Mutating a nanobody against a response regulator

The target is a response regulator from Pseudomonadota, possibly a single domain of it: MSLNRIIGGTESILVVEDDRLVREHLVARLEEMGYRVTAAETGPQALNALKQTPDIDLLLTDMVLPGGMKGRVLADTARGVLRDLKVLFTSGYSENAIVHPGRLDPGVELLGKPYRRDQLAAKVRKVLDKV

The starting binder is a nanobody, numbered sequentially along its chain: QVQLQESGGGLVQAGGSLRLSCAASGSISKFIFTGWYRQAPGKEREFVAAIIGDGITAYADSVKGRFTISRDNAKNTVYLQMNSLKPEDTAVYYCAVIDPRSPDYMYWGQGTQVTVSS

This is the structural model for those sequences.
């Protein structure tokens, strides 16, 4: 059976989501799982957060962000600063249909919307546990 | 609004060098992010190099040791020195900045073409 009813951890996660209600809900869920969460609304805010919080383990970002910096560009830039940074993209249905599973780089995963709490917990653990 | 103008692109043989320049309309020493990105035909725009805040530099693995980002605050210009160029470096190179007056937005230049022949 499940080893723990709630999968979680103590790692540091930077959440990037422009919708306030979605962002607050996501932060609350991750904090309930034990993670230390930093939140940002845009790519530029996220880069500033990475500079000020260098122990971020996971970037959890929407593929589509306002402010002229898309999630892929943000993730590429962030990994240039923090080489070992793990990335979990969230994407909507139409983006899932376009984003072919091809090959994602090691330490990068995708979570399609909508998702359940247990799917979030599992995917976060999966990407954080990759070597 | 921040205006960016790239220059220095061109055609060069493999193994050669180019220096790209990006002139900014604001005080470049005050930008919280200044970077270079590139896009090859049919590919996604990818990160190349950046200066973050007061001088922390970052590079994509594919260019480390070959490319050097620097800036000249007096000229409000950021540079990308590209050495040991390979055909795989062929792309349009874009300058990008985050202005502290608009910290939620990244400004992009128009791009300059770099072509490396084998």
């Amino acid at each position: 059976m499940s080893l723990n009813r709630i999968i979680g951890g103590t790692e540091s996660i930077l959440v990037v989501e422009d919708d306030r209600l979605v962002r607050e809900h996501l932060v609350a869920r991750l904090e309930e799982m034990g993670y230390r969460v930093t939140a940002a609304e845009t790519g530029p805010q996220a880069l500033n957060a990475l500079k000020q919080t260098p122990d971020i383990d996971l970037l959890l970002t929407d593929m589509v962000l306002p402010g002229g910096m898309k999630g892929r560009v943000l993730a590429d830039t962030a990994r240039g600063v923090l080489r070992d940074l793990k990335v979990l993209f969230t994407s909507g249905y139409s983006e899932n249909a376009i984003v072919h599973p091809g090959r994602l780089d090691p330490g990068v995963e995708l979570l399609g919307k909508p998702y359940r709490r247990d799917q979030l917990a599992a995917k976060v653990r999966k990407v954080l546990d990759k070597v | 609004q921040v205006q960016l103008q790239e220059s220095g692109g061109g055609l060069v043989q493999a193994g050669g060098s180019l220096r790209l320049s990006c002139a900014a309309s604001g005080s470049i020493s005050k930008f919280i992010f200044t970077g270079w990105y590139r896009q090859a035909p049919g590919k996604e725009r990818e990160f190349v190099a950046a200066i973050i805040g007061d001088g922390i530099t970052a590079y994509a693995d594919s260019v480390k040791g070959r490319f050097t980002i620097s800036r000249d605050n007096a000229k409000n210009t950021v540079y990308l020195q590209m050495n040991s160029l390979k055909p795989e470096d062929t792309a349009v190179y874009y300058c990008a900045v985050i202005d502290p007056r608009s910290p939620d937005y990244m400004y992009w230049g128009q791009g300059t073409q770099v072509t490396v022949s084998s």

Every structure and outcome here is a computational prediction, and none comes from an assay.

1. Q: In the computational model, does Y59F/M106F tighten or loosen the complex with the target? A: It loosens it greatly, so the starting design remains the parent. In the parent, Y59 in CDR2 only grazes target G80, while M106 in CDR3 forms a backbone-to-backbone hydrogen bond with target G67 and rests against target M69. The variant cannot be placed reliably, and neither mutation can be singled out.

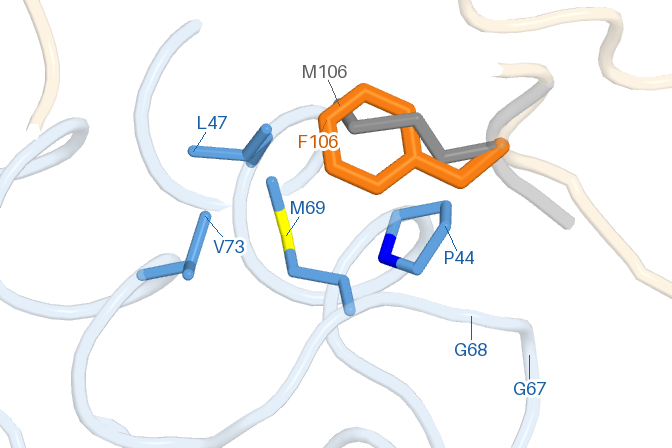
M106F is laid onto the parent's pose near target G67, G68 and M69, with the old side chain gray, the new one orange and target residues blue. Here and below, any dashes link polar atoms that lie close in one sampled model; a bond that most other predictions lack is treated as absent in the text.

2. Q: Is P103K/D104L predicted to disrupt association with the target? A: Yes, severely, and the parent stays. In CDR3, P103 brushes target P44 and Q45, and D104 lies against target T42 and hydrogen-bonds to Q45. Leucine's side chain cannot make that bond, but with no dependable pose, the cause remains open.

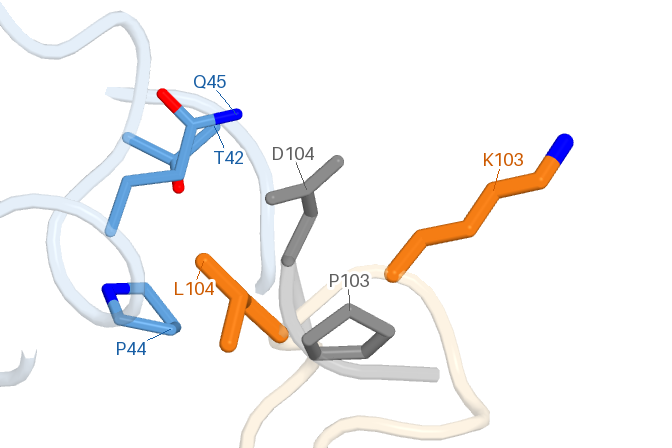
P103K/D104L is laid onto the parent's pose beside target T42, P44 and Q45.

3. Q: Is predicted binding lower or higher after F33M/Y105D? A: Much lower, and both mutations are dropped. The parent's F33 in CDR1 sits against target L47 and T77, and its Y105 in CDR3 covers target G67. The variant has no convincing pose. Trading broad rings for a flexible chain and a small charged group may cost too much packing.

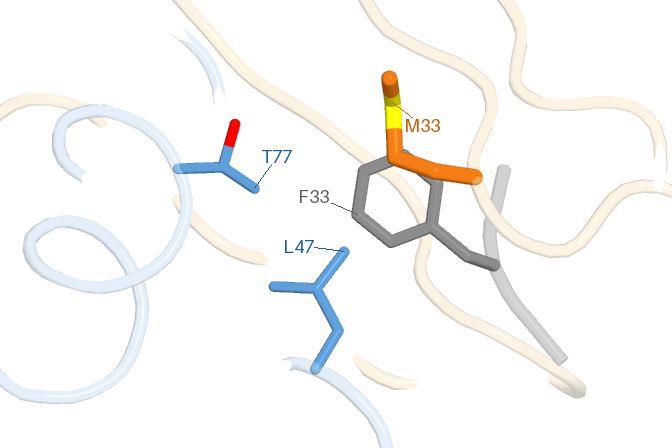
F33M is shown with target L47 and T77.

4. Q: Can you tell me whether P103L/Y105A improves or worsens modelled binding? A: It worsens it greatly, so the parent stands. The binder's P103 had little contact to lose, whereas alanine removes the ring lying on target G67. No reliable pose emerges. This second failure involving Y105 suggests that its ring matters, though it has not been changed alone.

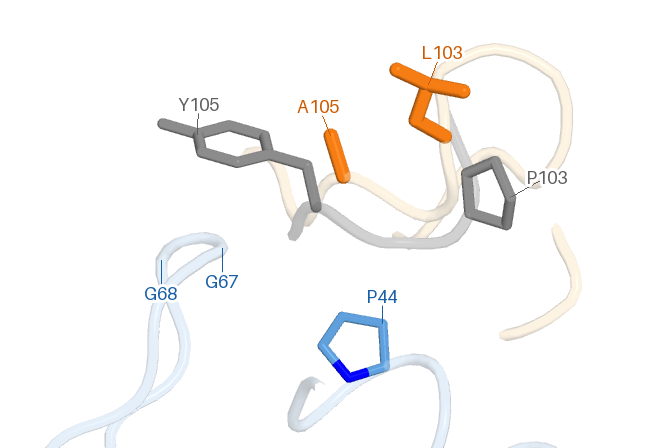
P103L/Y105A is laid onto the parent's pose near target P44, G67 and G68.

5. Q: How would you rate I52N/I98Y as a modification to predicted binding? A: Very harmful, most likely, and it is discarded. I52 in CDR2 touches target K51 and V81, and I98 in CDR3 touches target P44. The model finds no firm placement for the variant. Asparagine may be too polar for the first contact, or tyrosine too bulky for the second.

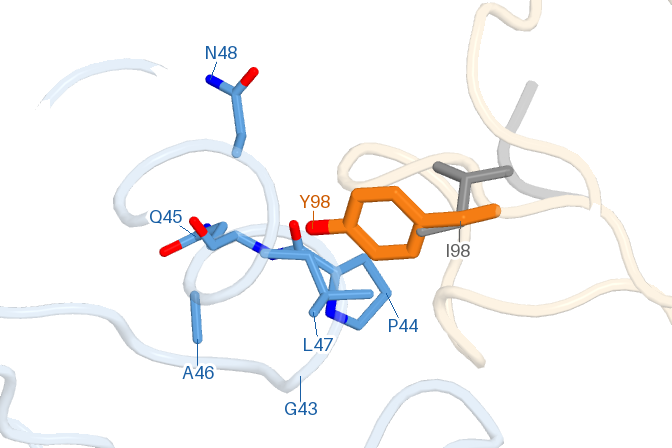
I98Y is laid onto the parent's pose beside the target stretch from G43 to N48.

6. Q: Is P103L/D104K expected to compromise binding relative to the parent? A: No, it is an improvement and becomes the parent. Where proline made only glancing contact, L103 nestles against target Q45 and N48 and makes a backbone hydrogen bond to target T42. K104 gives up the aspartate's bond to Q45 and merely skims target T42, P44, P66 and G67. The contacts hint that leucine supplies the gain, but P103L also appears in variant 4, so it is no guarantee.

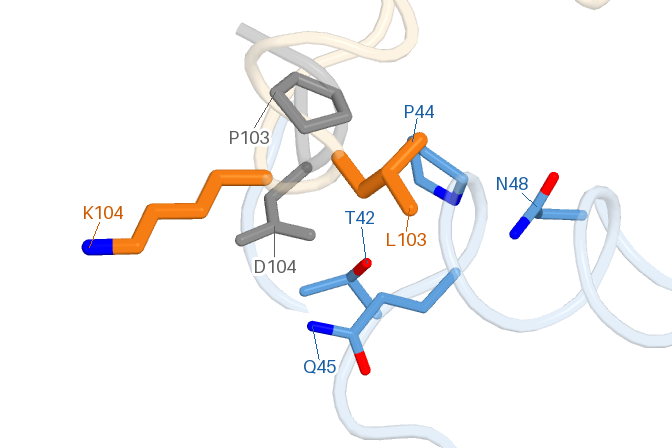
P103L/D104K is shown with target T42, P44, Q45 and N48.

7. Q: Does A58Y/M106F tighten or loosen the modelled complex? A: It loosens it sharply, and the parent is kept. A58 in CDR2 lies against target G80 and V81, and the binder's M106 meets target G67 and M69. Both positions gain aromatic bulk, but the variant has no trustworthy pose, and the old contacts do not explain the loss.

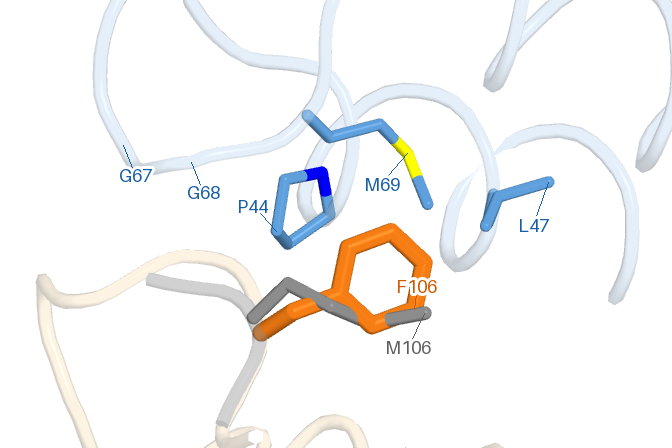
M106F is laid onto the parent's pose near target P44, L47 and G67 to M69.

8. Q: Does G53S/M106L disrupt predicted association with the target? A: Yes, badly, so neither mutation is retained. G53 in CDR2 is just within reach of target K51, and the binder's M106 lies along target G67 and M69. No reliable pose results. Serine could restrict a turn that needs glycine's flexibility, or branched leucine could fit poorly against the target loop.

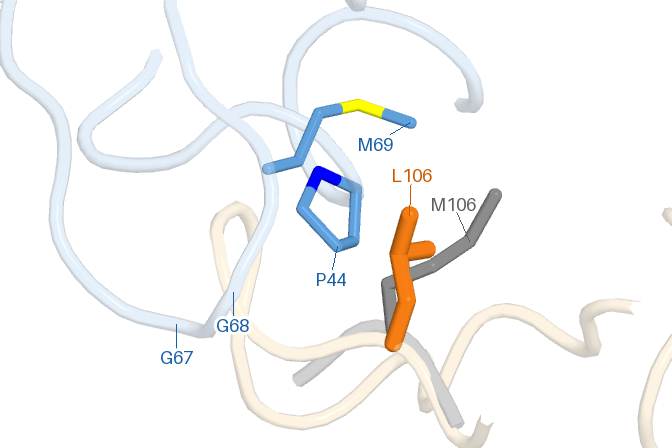
M106L is laid onto the parent's pose near target P44 and G67 to M69.

9. Q: Is computed binding lower or higher after I32F/A58Y? A: Much higher, and this variant is the new parent. In CDR1, I32 touched target N48, and F32 reaches L47 as well. Y58 gives up alanine's contact with target G80, keeps V81 and hydrogen-bonds to target K51. Elsewhere, the binder's F47 gains a backbone hydrogen bond to target D76 and its W108 settles against target V73, while its I52 leaves V81. The rings plausibly fill out the interface, though variant 7 shows that A58Y depends on its company.

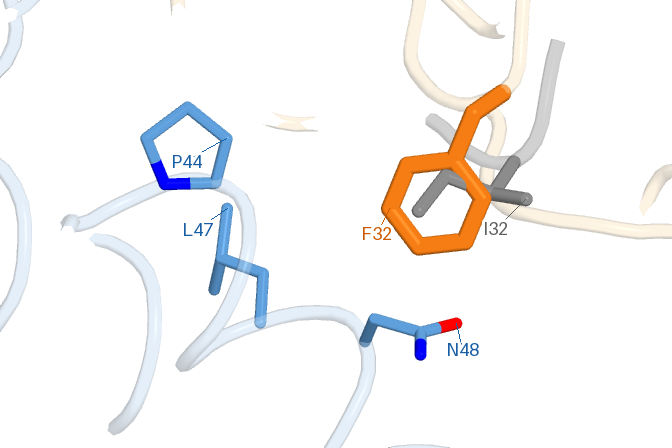
I32F is shown with target P44, L47 and N48.

10. Q: Does I52V/K104R improve or worsen predicted binding? A: It worsens it greatly, leaving the parent in place. The binder's I52 rests on target K51, and its K104 only skirts target T42, P44, P66 and G67. Both mutations are conservative, yet the variant cannot be positioned with confidence. Valine may be too short, or arginine's broader tip may be awkward here.

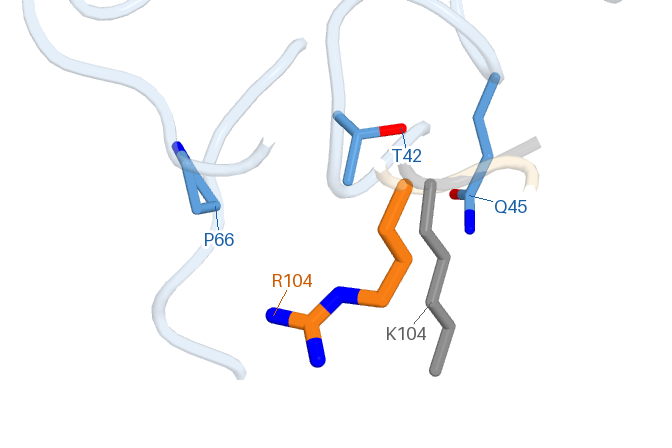
K104R is laid onto the parent's pose near target T42, Q45 and P66.

11. Q: How does I52F/M106F rate as a change to modelled binding? A: Beneficial, most likely, and it becomes the parent. F52 keeps the contact with target K51 and recovers V81, while the binder's D54 gains a salt bridge with K51. F106 preserves the backbone bond to target G67 and the contact with M69, and adds G68. Glycines expose backbone on which a flat ring can lie. M106F also appears in unsuccessful variants 1 and 7, so its value seems to depend on the other residues present.

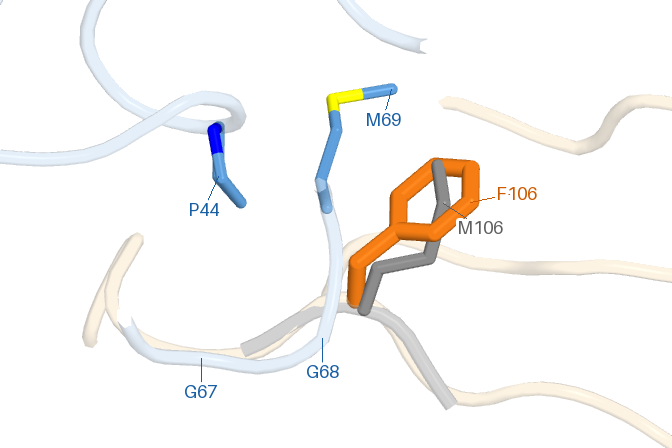
M106F is shown with target P44, G67, G68 and M69.

12. Q: Does F32W/F52Y compromise predicted binding relative to the parent? A: Yes, heavily, and the parent holds. The binder's F32 fits against target L47 and N48, and its F52 against target K51 and V81. The variant yields no credible pose. Both replacements are larger and add a polar group, so at least one site may have little room beyond phenylalanine.

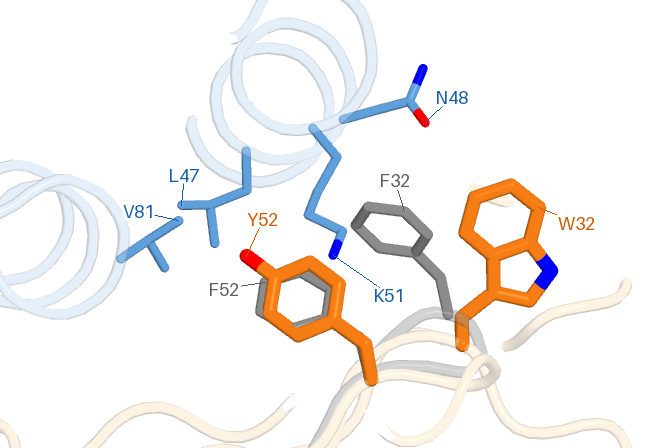
F32W/F52Y is laid onto the parent's pose near target L47, N48, K51 and V81.

13. Q: In the model, does F52I/Y58L tighten or loosen the complex? A: It loosens it greatly and is set aside. The parent's F52 and Y58 both meet target K51 and V81, and the variant has no settled pose. Leucine cannot reproduce the tyrosine's hydrogen bond to K51. Since I52 served in earlier parents, Y58L is the likelier cause.

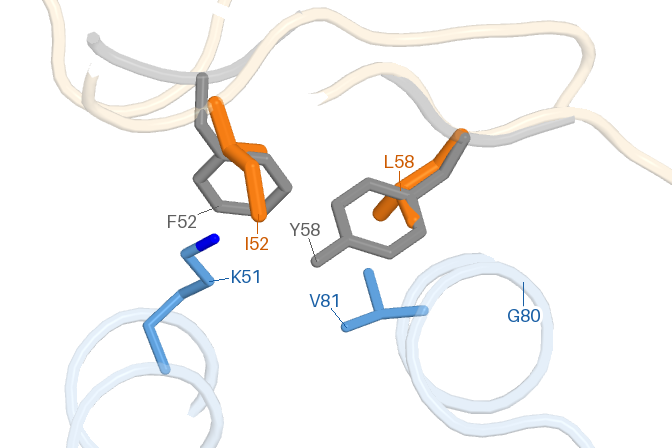
F52I/Y58L is laid onto the parent's pose beside target K51, G80 and V81.

14. Q: Is F33Y/Y58L expected to disrupt association with the target? A: Yes, strongly, and the parent is unchanged. Y33 keeps the contacts with target L47 and T77. L58 still touches target V81, but the hydrogen bond to K51 is gone. The binder's F32 also slips off L47, and its F52 off V81. This again points to Y58, although the extra hydroxyl on Y33 may share the blame.

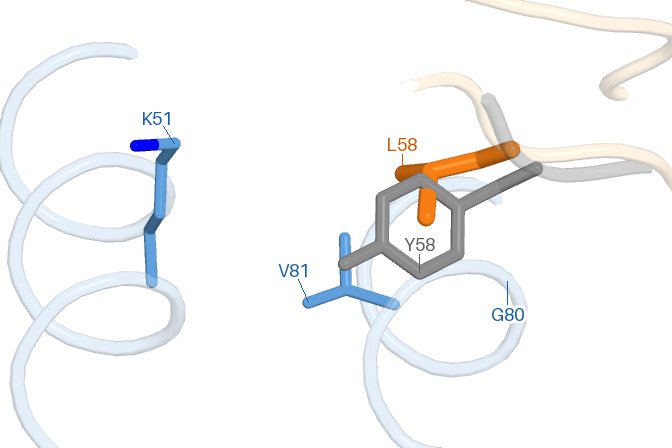
Y58L is shown with target K51, G80 and V81.

15. Q: Is predicted binding lower or higher after L103Y/F106P? A: Far lower, so the parent remains. Its L103 bonds through the backbone to target T42 and lies against P44, Q45 and N48, while its F106 pairs with the backbone of target G67 and covers G68 and M69. The variant has no dependable pose. Proline lacks a backbone NH and may break that pairing, and tyrosine may crowd the target helix.

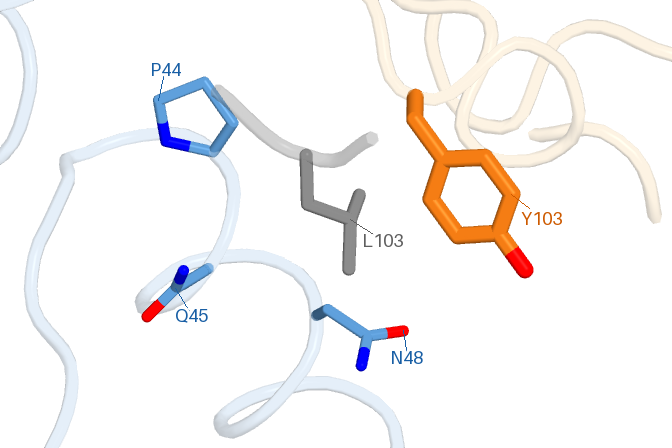
L103Y is laid onto the parent's pose near target P44, Q45 and N48.

The best design overall is variant 11, carrying I32F/I52F/A58Y/P103L/D104K/M106F. It has a confidently modelled interface and is predicted to bind far better than the start.

Its sequence is: QVQLQESGGGLVQAGGSLRLSCAASGSISKFFFTGWYRQAPGKEREFVAAIFGDGITYYADSVKGRFTISRDNAKNTVYLQMNSLKPEDTAVYYCAVIDPRSLKYFYWGQGTQVTVSS

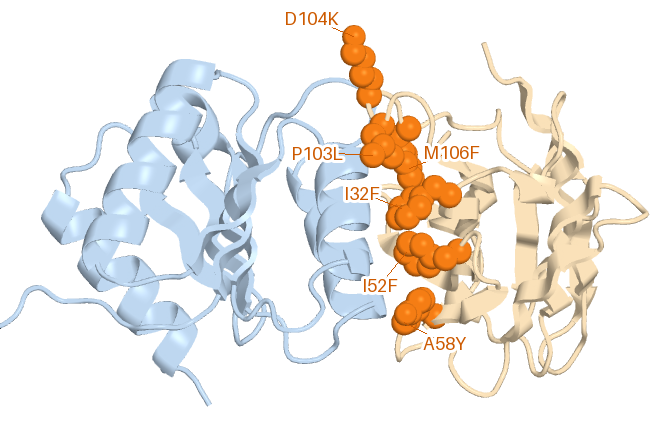
The final complex is shown with the target pale blue, the binder pale orange and the side chains that differ from the start as orange spheres.

Against this target, the predictions favor broad nonpolar packing held by well-placed polar bonds. On the target's helices, that means phenylalanines at binder positions 32 and 33 around L47, phenylalanine at 52 and tyrosine at 58 around K51 and V81, and the binder's D54 pairing with K51. In CDR3, they favor aliphatic I98 and L103 near target P44, lightly engaged K104, and aromatic Y105 and F106 along the target's G67 loop, with the backbone bond at 106 intact.

The binder's framework also contributes, though these residues were never varied. Y37, F47 and W108 meet target G68, V73, D76, T77 and G80, and D61 forms a salt bridge with target R83, despite the like charge of the binder's K64 nearby.

The predictions disfavor variants that remove the ring at binder position 33, 58 or 105, shrink 52 below isoleucine, enlarge 32 and 52 beyond phenylalanine, or put proline at 106. All mutations came in pairs, and some appear in both gains and losses, so these preferences apply to combinations more surely than to single residues.